The starting design was a 120-residue nanobody set against a largely helical face of ribonuclease VapC from Thiomonas arsenitoxydans. All structures and binding effects described here were computed rather than measured.

Target sequence: MVDSSAWLEYFADGPSAEHFAPIIEKPEALLVPTITLFEVFKRVAVQRDENDAIACVAVMQQGEVVPIDAARALQAAKLSLKHRLPTADSLIYATAQQAGAELWTQNADFEGLPGVRHFSKARI

Starting nanobody, numbered sequentially rather than by an antibody scheme: QVQLQESGGGLVQAGGSLRLSCAASGSVLGILMVGWYRQAPGKEREFVAGITILGATKYADSVKGRFTISRDNDTVYLQMNSLKPEDTAVYYCAASRHVRRRRAESYAYWGQGTQVTVSS

Here is the predicted structure of the unmutated complex.
Amino acid sequence: MVDSSAWLEYFADGPSAEHFAPIIEKPEALLVPTITLFEVFKRVAVQRDENDAIACVAVMQQGEVVPIDAARALQAAKLSLKHRLPTADSLIYATAQQAGAELWTQNADFEGLPGVRHFSKARI
Amino acid sequence: QVQLQESGGGLVQAGGSLRLSCAASGSVLGILMVGWYRQAPGKEREFVAGITILGATKYADSVKGRFTISRDNDTVYLQMNSLKPEDTAVYYCAASRHVRRRRAESYAYWGQGTQVTVSS
């Protein structure tokens, strides 16, 4: 799995895009929590336009889209309290943990958590 | 299946300007990067400029400050200013469903090319 920070870095061809390219470019093996669709769509629609946002999330949906059910929501709330994670981050982390998937991210909120592969943002 | 059509090439005096266009058609959803490449006689094809779906741009050092890449819907433009004789080449539009071409199996769609000739 990747979080929205990794998706946005990849789409922008940012300094760290090469770290996320290997997992993103194999979409058939990629889990995509619905909250990451929300975050990417909103960010791109504000920074660019809705047409570009639609194109980005269409690429993301080539992966396996994972909805948030009650069990994931409750586990996310527990992880949010335990690790002081924001709501969206806790939902992503709960999804990764329930699927037994490694989470690849450049978001510092996940740094040091079990099952996370964190990449520091490169200086521009 | 993506079709790319270049236009806007031609003959121009040194110091002049040209604007190249690349129109994409077919299955264009999911194209994440479009770029311009050029090939001079006896040389290998080289990168000139690229633009991502999010509008981020990259330029070869040899054209930075003189060329500008931009995108409007399914059309990508290359504005070429302060042209020099060494800019003479066939210019190719290319498109990719990947932002970085790290695997041999990644597709790059190519146009037929447009000739740019800069006379001294």

In CDR1, Leu29 lay against target Ala55 and Ala58, and Leu32 against target Tyr10, Phe11 and Val59. In CDR2, Ile53 and Leu54 covered a hydrophobic target patch formed by Phe11, Ala12, Val44 and Cys56, while Thr52 hydrogen-bonded to the Phe11 backbone and Lys58 formed a salt bridge with target Asp13. In CDR3, His98 rested on target Glu25, and Val99 met target Tyr10 through packing and a backbone hydrogen bond. Framework Arg71 paired with target Asp52 but also sat near the like charge of target Arg48.

For the first mutant, L29I with L32T, predicted affinity was reduced. Both binder leucines had rested on nonpolar target surface, and without them the nanobody could not be placed reliably. Isoleucine and threonine branch close to the backbone, and threonine is also shorter and more polar, so the pair may have filled that surface less well.

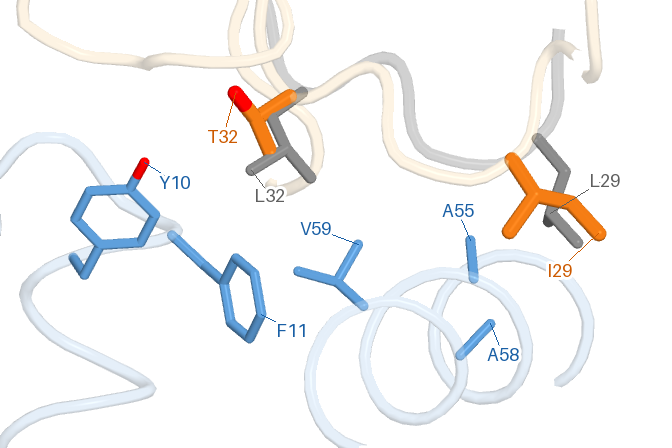
L29I and L32T beside target Tyr10, Phe11, Ala55, Ala58 and Val59, with old side chains in gray, new ones in orange and target residues in blue. These views use one predicted model apiece and draw its polar contacts as dashes; some don't hold up in repeat predictions, and the text doesn't count them.

With R97M and R103M, the binder was predicted to bind less tightly, and the starting sequence remained the working design. Neither CDR3 arginine had made a lasting contact, and the mutant had no well-defined pose, so the contacts did not explain the loss. Removing positive charge may have weakened a longer-range attraction to this acidic site.

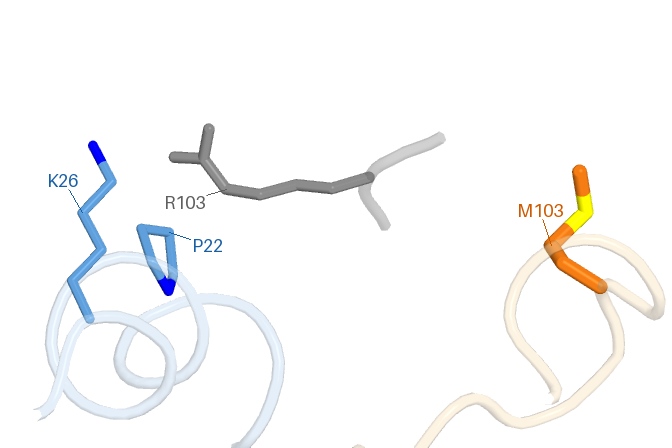
R103M near target Pro22 and Lys26, with the mutant laid onto the earlier design's pose.

The T52V and R100N mutant bound far better in the model and became the working design. Binder position 52 exchanged its hydrogen bond to the target Phe11 backbone for packing against target Asp13. Arg100 had only grazed target Asp13 and Glu25, and Asn100 similarly grazed Asp13 and Glu18, but neighbouring binder Arg101 gained a salt bridge with Glu25. Removing one arginine may have let the other reach that carboxylate, although neither mutation was tested alone.

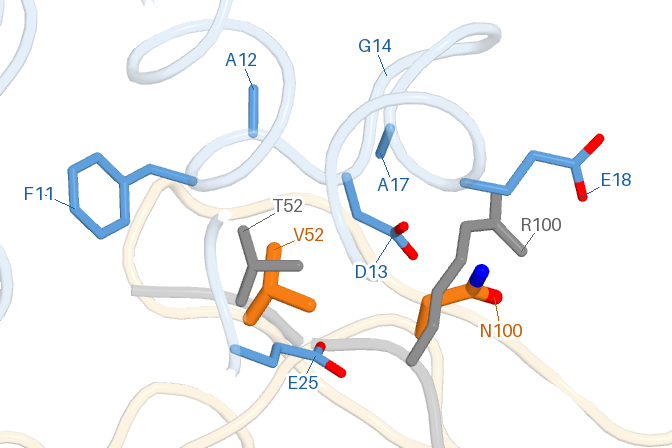
T52V and R100N with target Phe11, Asp13, Glu18 and Glu25.

Judged against the working design, the H98L and V99D mutant had a far looser predicted hold. The pose shifted, and Leu98 lay against target Trp7, Tyr10, Ile24 and Val59 where histidine had met Glu25. Asp99 kept neither the packing nor the backbone hydrogen bond that valine had made with target Tyr10. A carboxylate plausibly suited this aromatic, acid-flanked spot poorly, and the new hydrophobic contacts did not compensate.

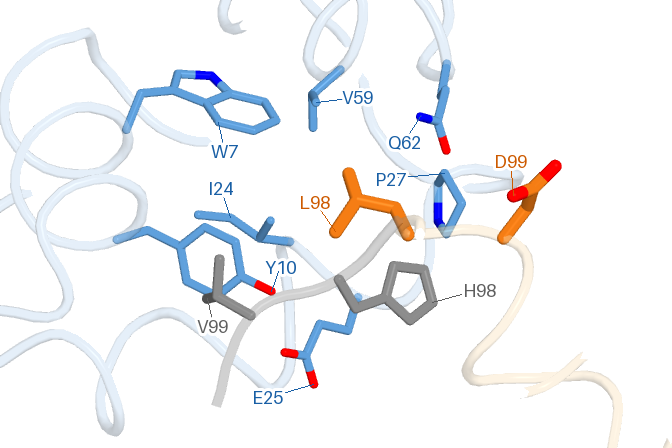
H98L and V99D with target Trp7, Tyr10, Ile24, Glu25 and Val59, the old binder laid onto the new pose.

The mutations L29F and I53M were then made, and the computed outcome was a steep decline. In the working design, Leu29 touched target Ile54, Ala55 and Ala58, and Ile53 touched target Asp52 and Cys56. The mutant found no dependable position, perhaps because a bulky ring and a longer chain were hard to fit against the same target helix.

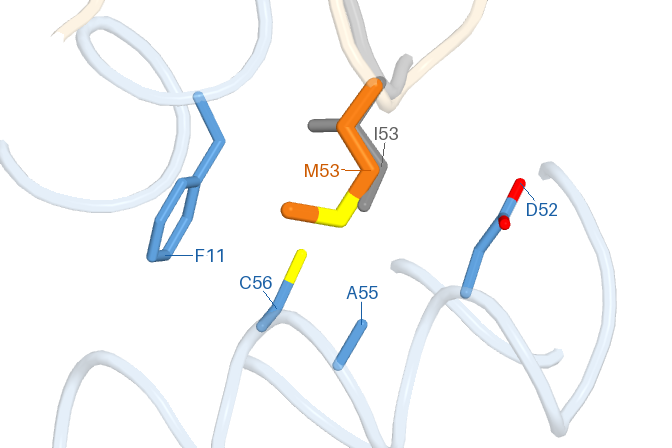
I53M among target Phe11, Asp52, Ala55 and Cys56.

Predicted affinity for V34M with H98L was essentially unaltered, and the pair was not carried forward. Binder position 34 made no persistent contact as either residue, while Leu98 leaned on target Glu25 as histidine had. Leucine thus seemed tolerable at 98, which pointed to V99D as the likelier cause of the earlier loss.

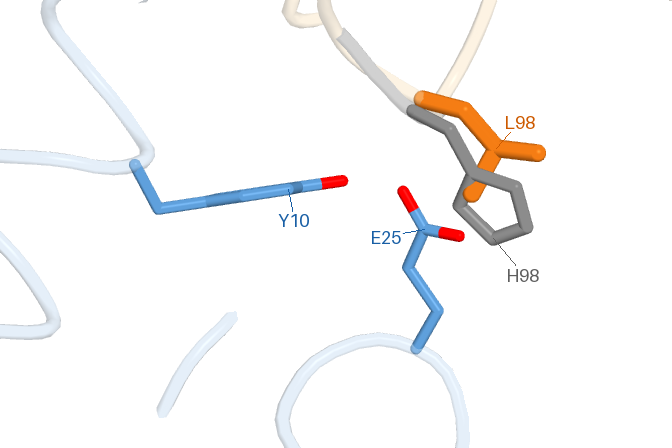
H98L beside target Tyr10 and Glu25.

With L29K, L32I and A56V, the modelled binder held the target much less tightly. Lys29 kept target Ile54 but lost Ala55 and Ala58, and Ile32 kept target Phe11 but lost Val59. Binder position 56 merely brushed target Ala12 before and after. The thinner CDR1 packing offered a likely explanation, since a charged side chain is a poor partner for a surface of alanines.

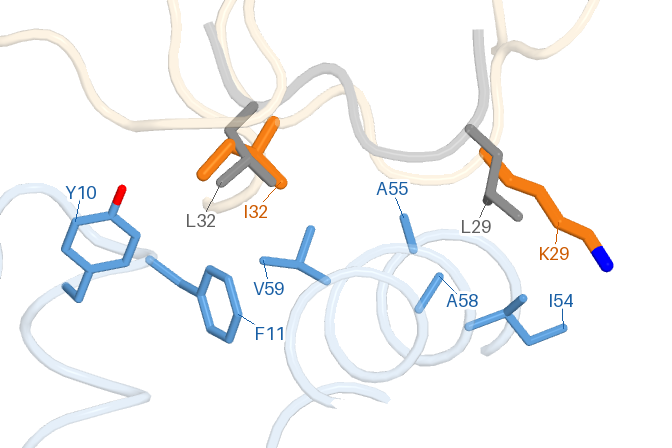
L29K and L32I with target Phe11, Ile54, Ala55, Ala58 and Val59.

The L32I and L54I mutant was predicted to bind far worse. Leu32 had spanned target Phe11 and Val59, and Leu54 had nestled among target Phe11, Ala12 and Val44, whereas the mutant gave no trustworthy arrangement. Because isoleucine matches leucine in size and is similarly hydrophobic, the result suggested that side-chain shape mattered at one or both positions.

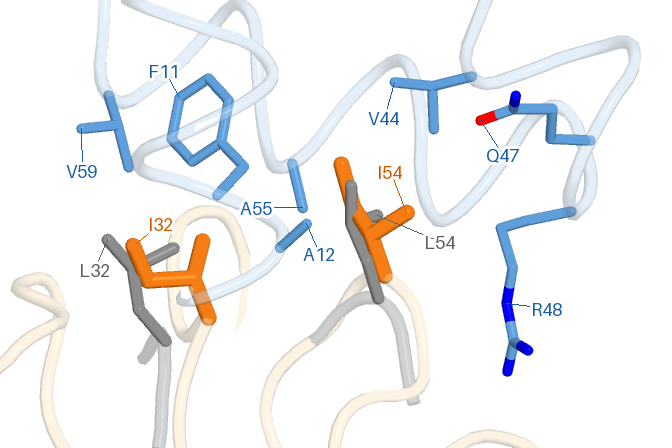
L32I and L54I with target Phe11, Ala12, Val44 and Val59.

Relative to the working design, the computed hold of H98S with V99Y was much looser. His98 had lain on target Glu25 and Val99 on target Tyr10, and no reliable contacts could be assigned to their replacements. Tyrosine may have been too large to preserve the close backbone approach at 99, while serine offered less packing surface at 98.

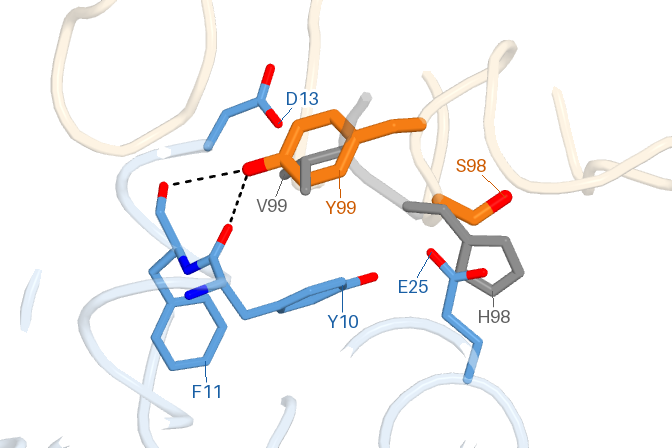
H98S and V99Y near target Tyr10, Phe11, Asp13 and Glu25.

Introducing I53V, L54K and N100G led to a large decline in predicted binding and left the pose uncertain. Valine shortened a side chain that had reached target Asp52 and Cys56, and glycine replaced an asparagine in only glancing contact. Lysine brought a charge to the spot where Leu54 had met target Phe11, Ala12 and Val44. Burying that charge would be costly, though its share of the loss was not isolated.

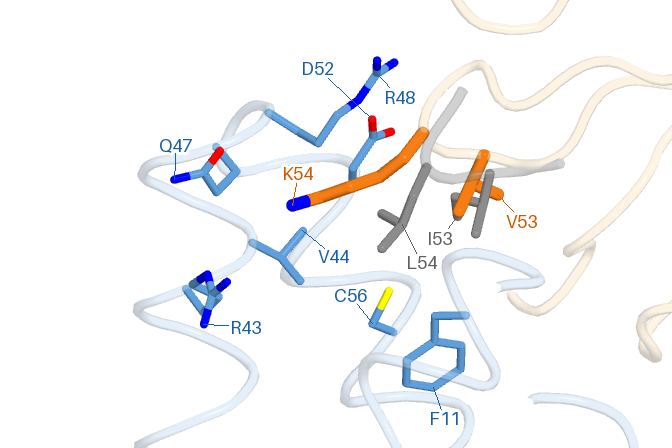
I53V and L54K near target Phe11, Val44, Arg48, Asp52 and Cys56, with the mutant laid onto the earlier design's pose.

Expected affinity for I53N with R101A was severely compromised, and the complex could not be modelled with confidence. A polar amide replaced the binder isoleucine lying against target Asp52 and Cys56, and alanine could not sustain the salt bridge to target Glu25. Either loss might have been responsible.

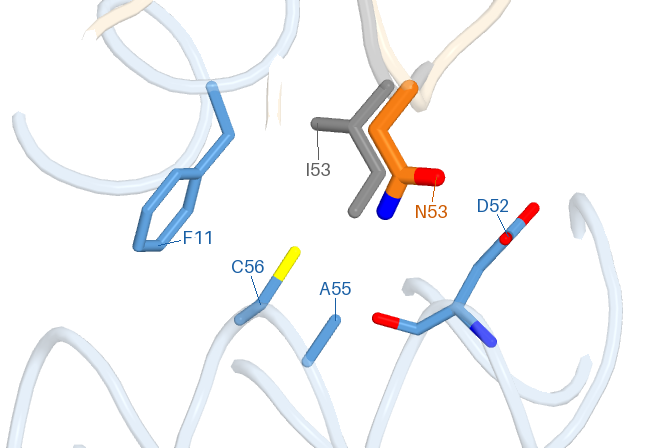
I53N among target Phe11, Asp52, Ala55 and Cys56.

With V52S, A56D and V99S, the binder was predicted to bind more tightly, and all three mutations entered the working design. Ser52 lay against target Ala12 rather than Asp13, and Asp56 settled onto Ala12, which alanine had scarcely reached. Ser99 retained the packing and backbone hydrogen bond with target Tyr10 and added a bond to that residue's backbone. Elsewhere, binder Leu32 traded target Val59 for Tyr10, and binder Met33 reached target Asp13. Small hydroxyl side chains may have suited the accessible backbone here, but the gain belonged to the set.

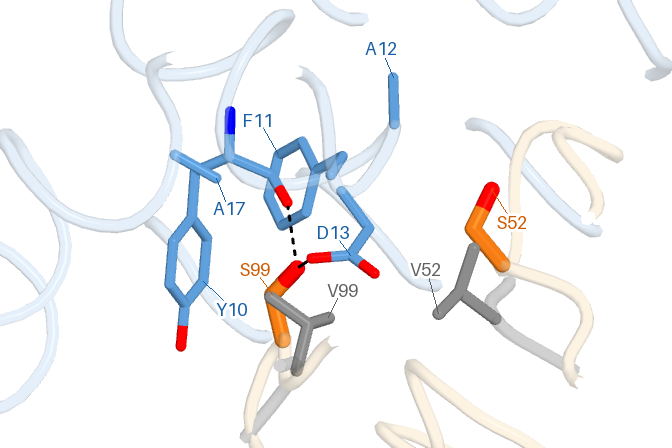
V52S and V99S with target Tyr10, Phe11, Ala12 and Asp13.

The L54M and R101E mutant bound far worse in the calculation. Met54 kept the leucine's contacts with target Phe11, Ala12 and Val44 and added a backbone hydrogen bond to target Gln47. Binder residue 101, by now only skimming target Asp13, did the same as glutamate. The contacts therefore did not account for the loss, although reversing a charge near target Asp13 and Glu25 could have introduced repulsion.

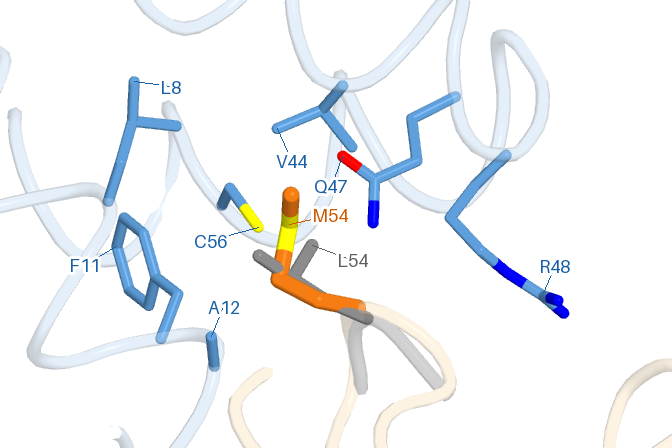
L54M with target Phe11, Ala12, Val44 and Gln47.

Compared with the working design, the L29P and S52R mutant had a far weaker predicted grip. Leu29 had touched target Ala55 and Ser52 target Ala12, and the mutant adopted no convincing pose. Arginine may have been too long for the space that serine occupied, and proline may have distorted CDR1.

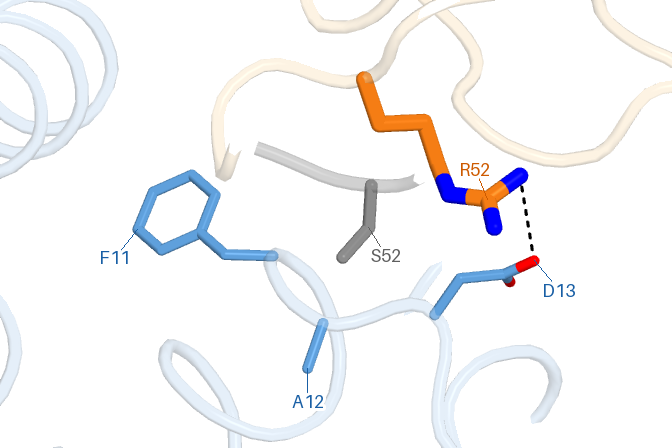
S52R beside target Phe11, Ala12 and Asp13.

When L32Y and S52F were introduced, computed binding fell sharply and the binder's placement was unresolved. Leu32 had fitted against target Tyr10 and Phe11, with binder Ser52 against the adjacent Ala12. Aromatic rings probably crowded this short stretch of the target at one or both positions.

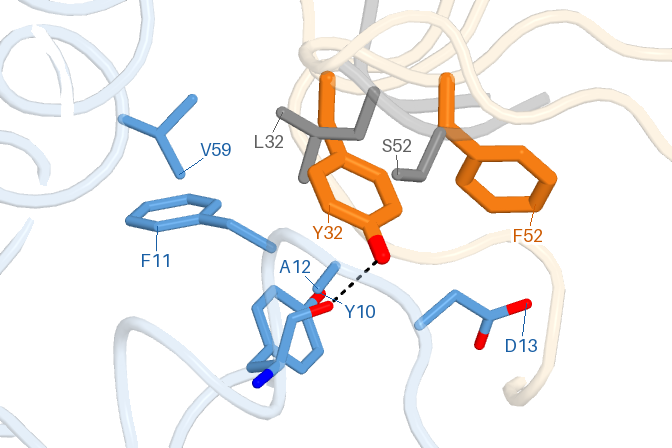
L32Y and S52F with target Tyr10, Phe11, Ala12, Asp13 and Val59.

Predicted affinity for G30P with T57A was improved, and both mutations were kept. Gly30 had hardly reached target Val59, whereas Pro30 packed against both Ala55 and Val59. Binder position 57 had no stable contact in either form. Binder Leu29 moved from target Ala55 to Gln62, and Leu54 gained a backbone hydrogen bond to target Gln47. Framework Arg71 lost its salt bridge with target Asp52 but exchanged its like-charge approach to target Arg48 for a backbone hydrogen bond. Proline plausibly added nonpolar surface and stiffened the loop, though a contribution from T57A could not be excluded.

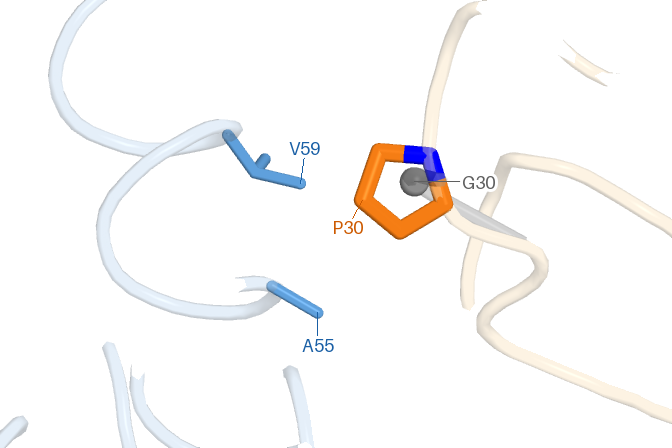
G30P beside target Ala55 and Val59.

This mutant was the best design overall, with a confidently modelled interface and far better predicted binding than the start. It carried G30P, T52S, A56D, T57A, V99S and R100N.

Final sequence: QVQLQESGGGLVQAGGSLRLSCAASGSVLPILMVGWYRQAPGKEREFVAGISILGDAKYADSVKGRFTISRDNDTVYLQMNSLKPEDTAVYYCAASRHSNRRRAESYAYWGQGTQVTVSS

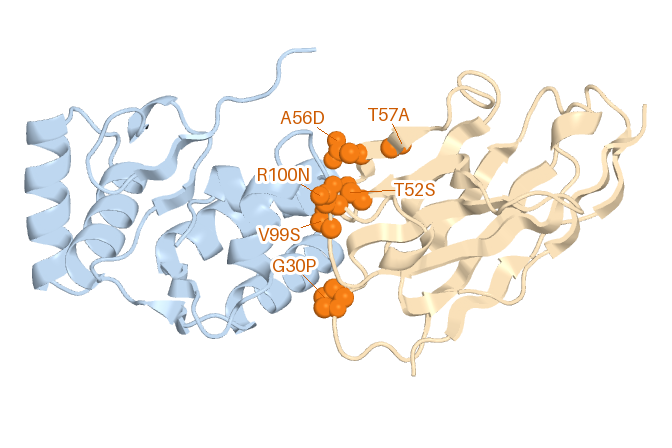
The final complex, with the target in pale blue, the binder in pale orange and side chains that differ from the start as orange spheres.

Taken together, the predictions favored a binder with closely fitted aliphatic side chains at its centre: Leu32 on target Tyr10 and Phe11, Ile53 on target Phe11 and Cys56, and Leu54 on target Phe11, Ala12 and Val44. Binder Leu29 and Pro30 extended this cover along the target helix bearing Ala55, Val59 and Gln62. Binder positions 52 and 99 called for small residues, with serines able to hydrogen-bond to the target backbone from Tyr10 to Ala12. At the rim, the favored design paired Lys58 and Arg101 with target Asp13 and Glu25, and laid Asp56 on target Ala12 and Asn100 on target Ala17 and Glu18, while position 98 appeared to accept histidine or leucine.

The predictions disfavored mutants that reshaped, enlarged or added polarity to binder positions 29, 32, 53 and 54, put bulk at 52 or 99 or an acid at 99, or removed the arginines at 97, 101 and 103. Because every mutation was tested alongside others, these preferences were firmer for the combinations than for any single residue.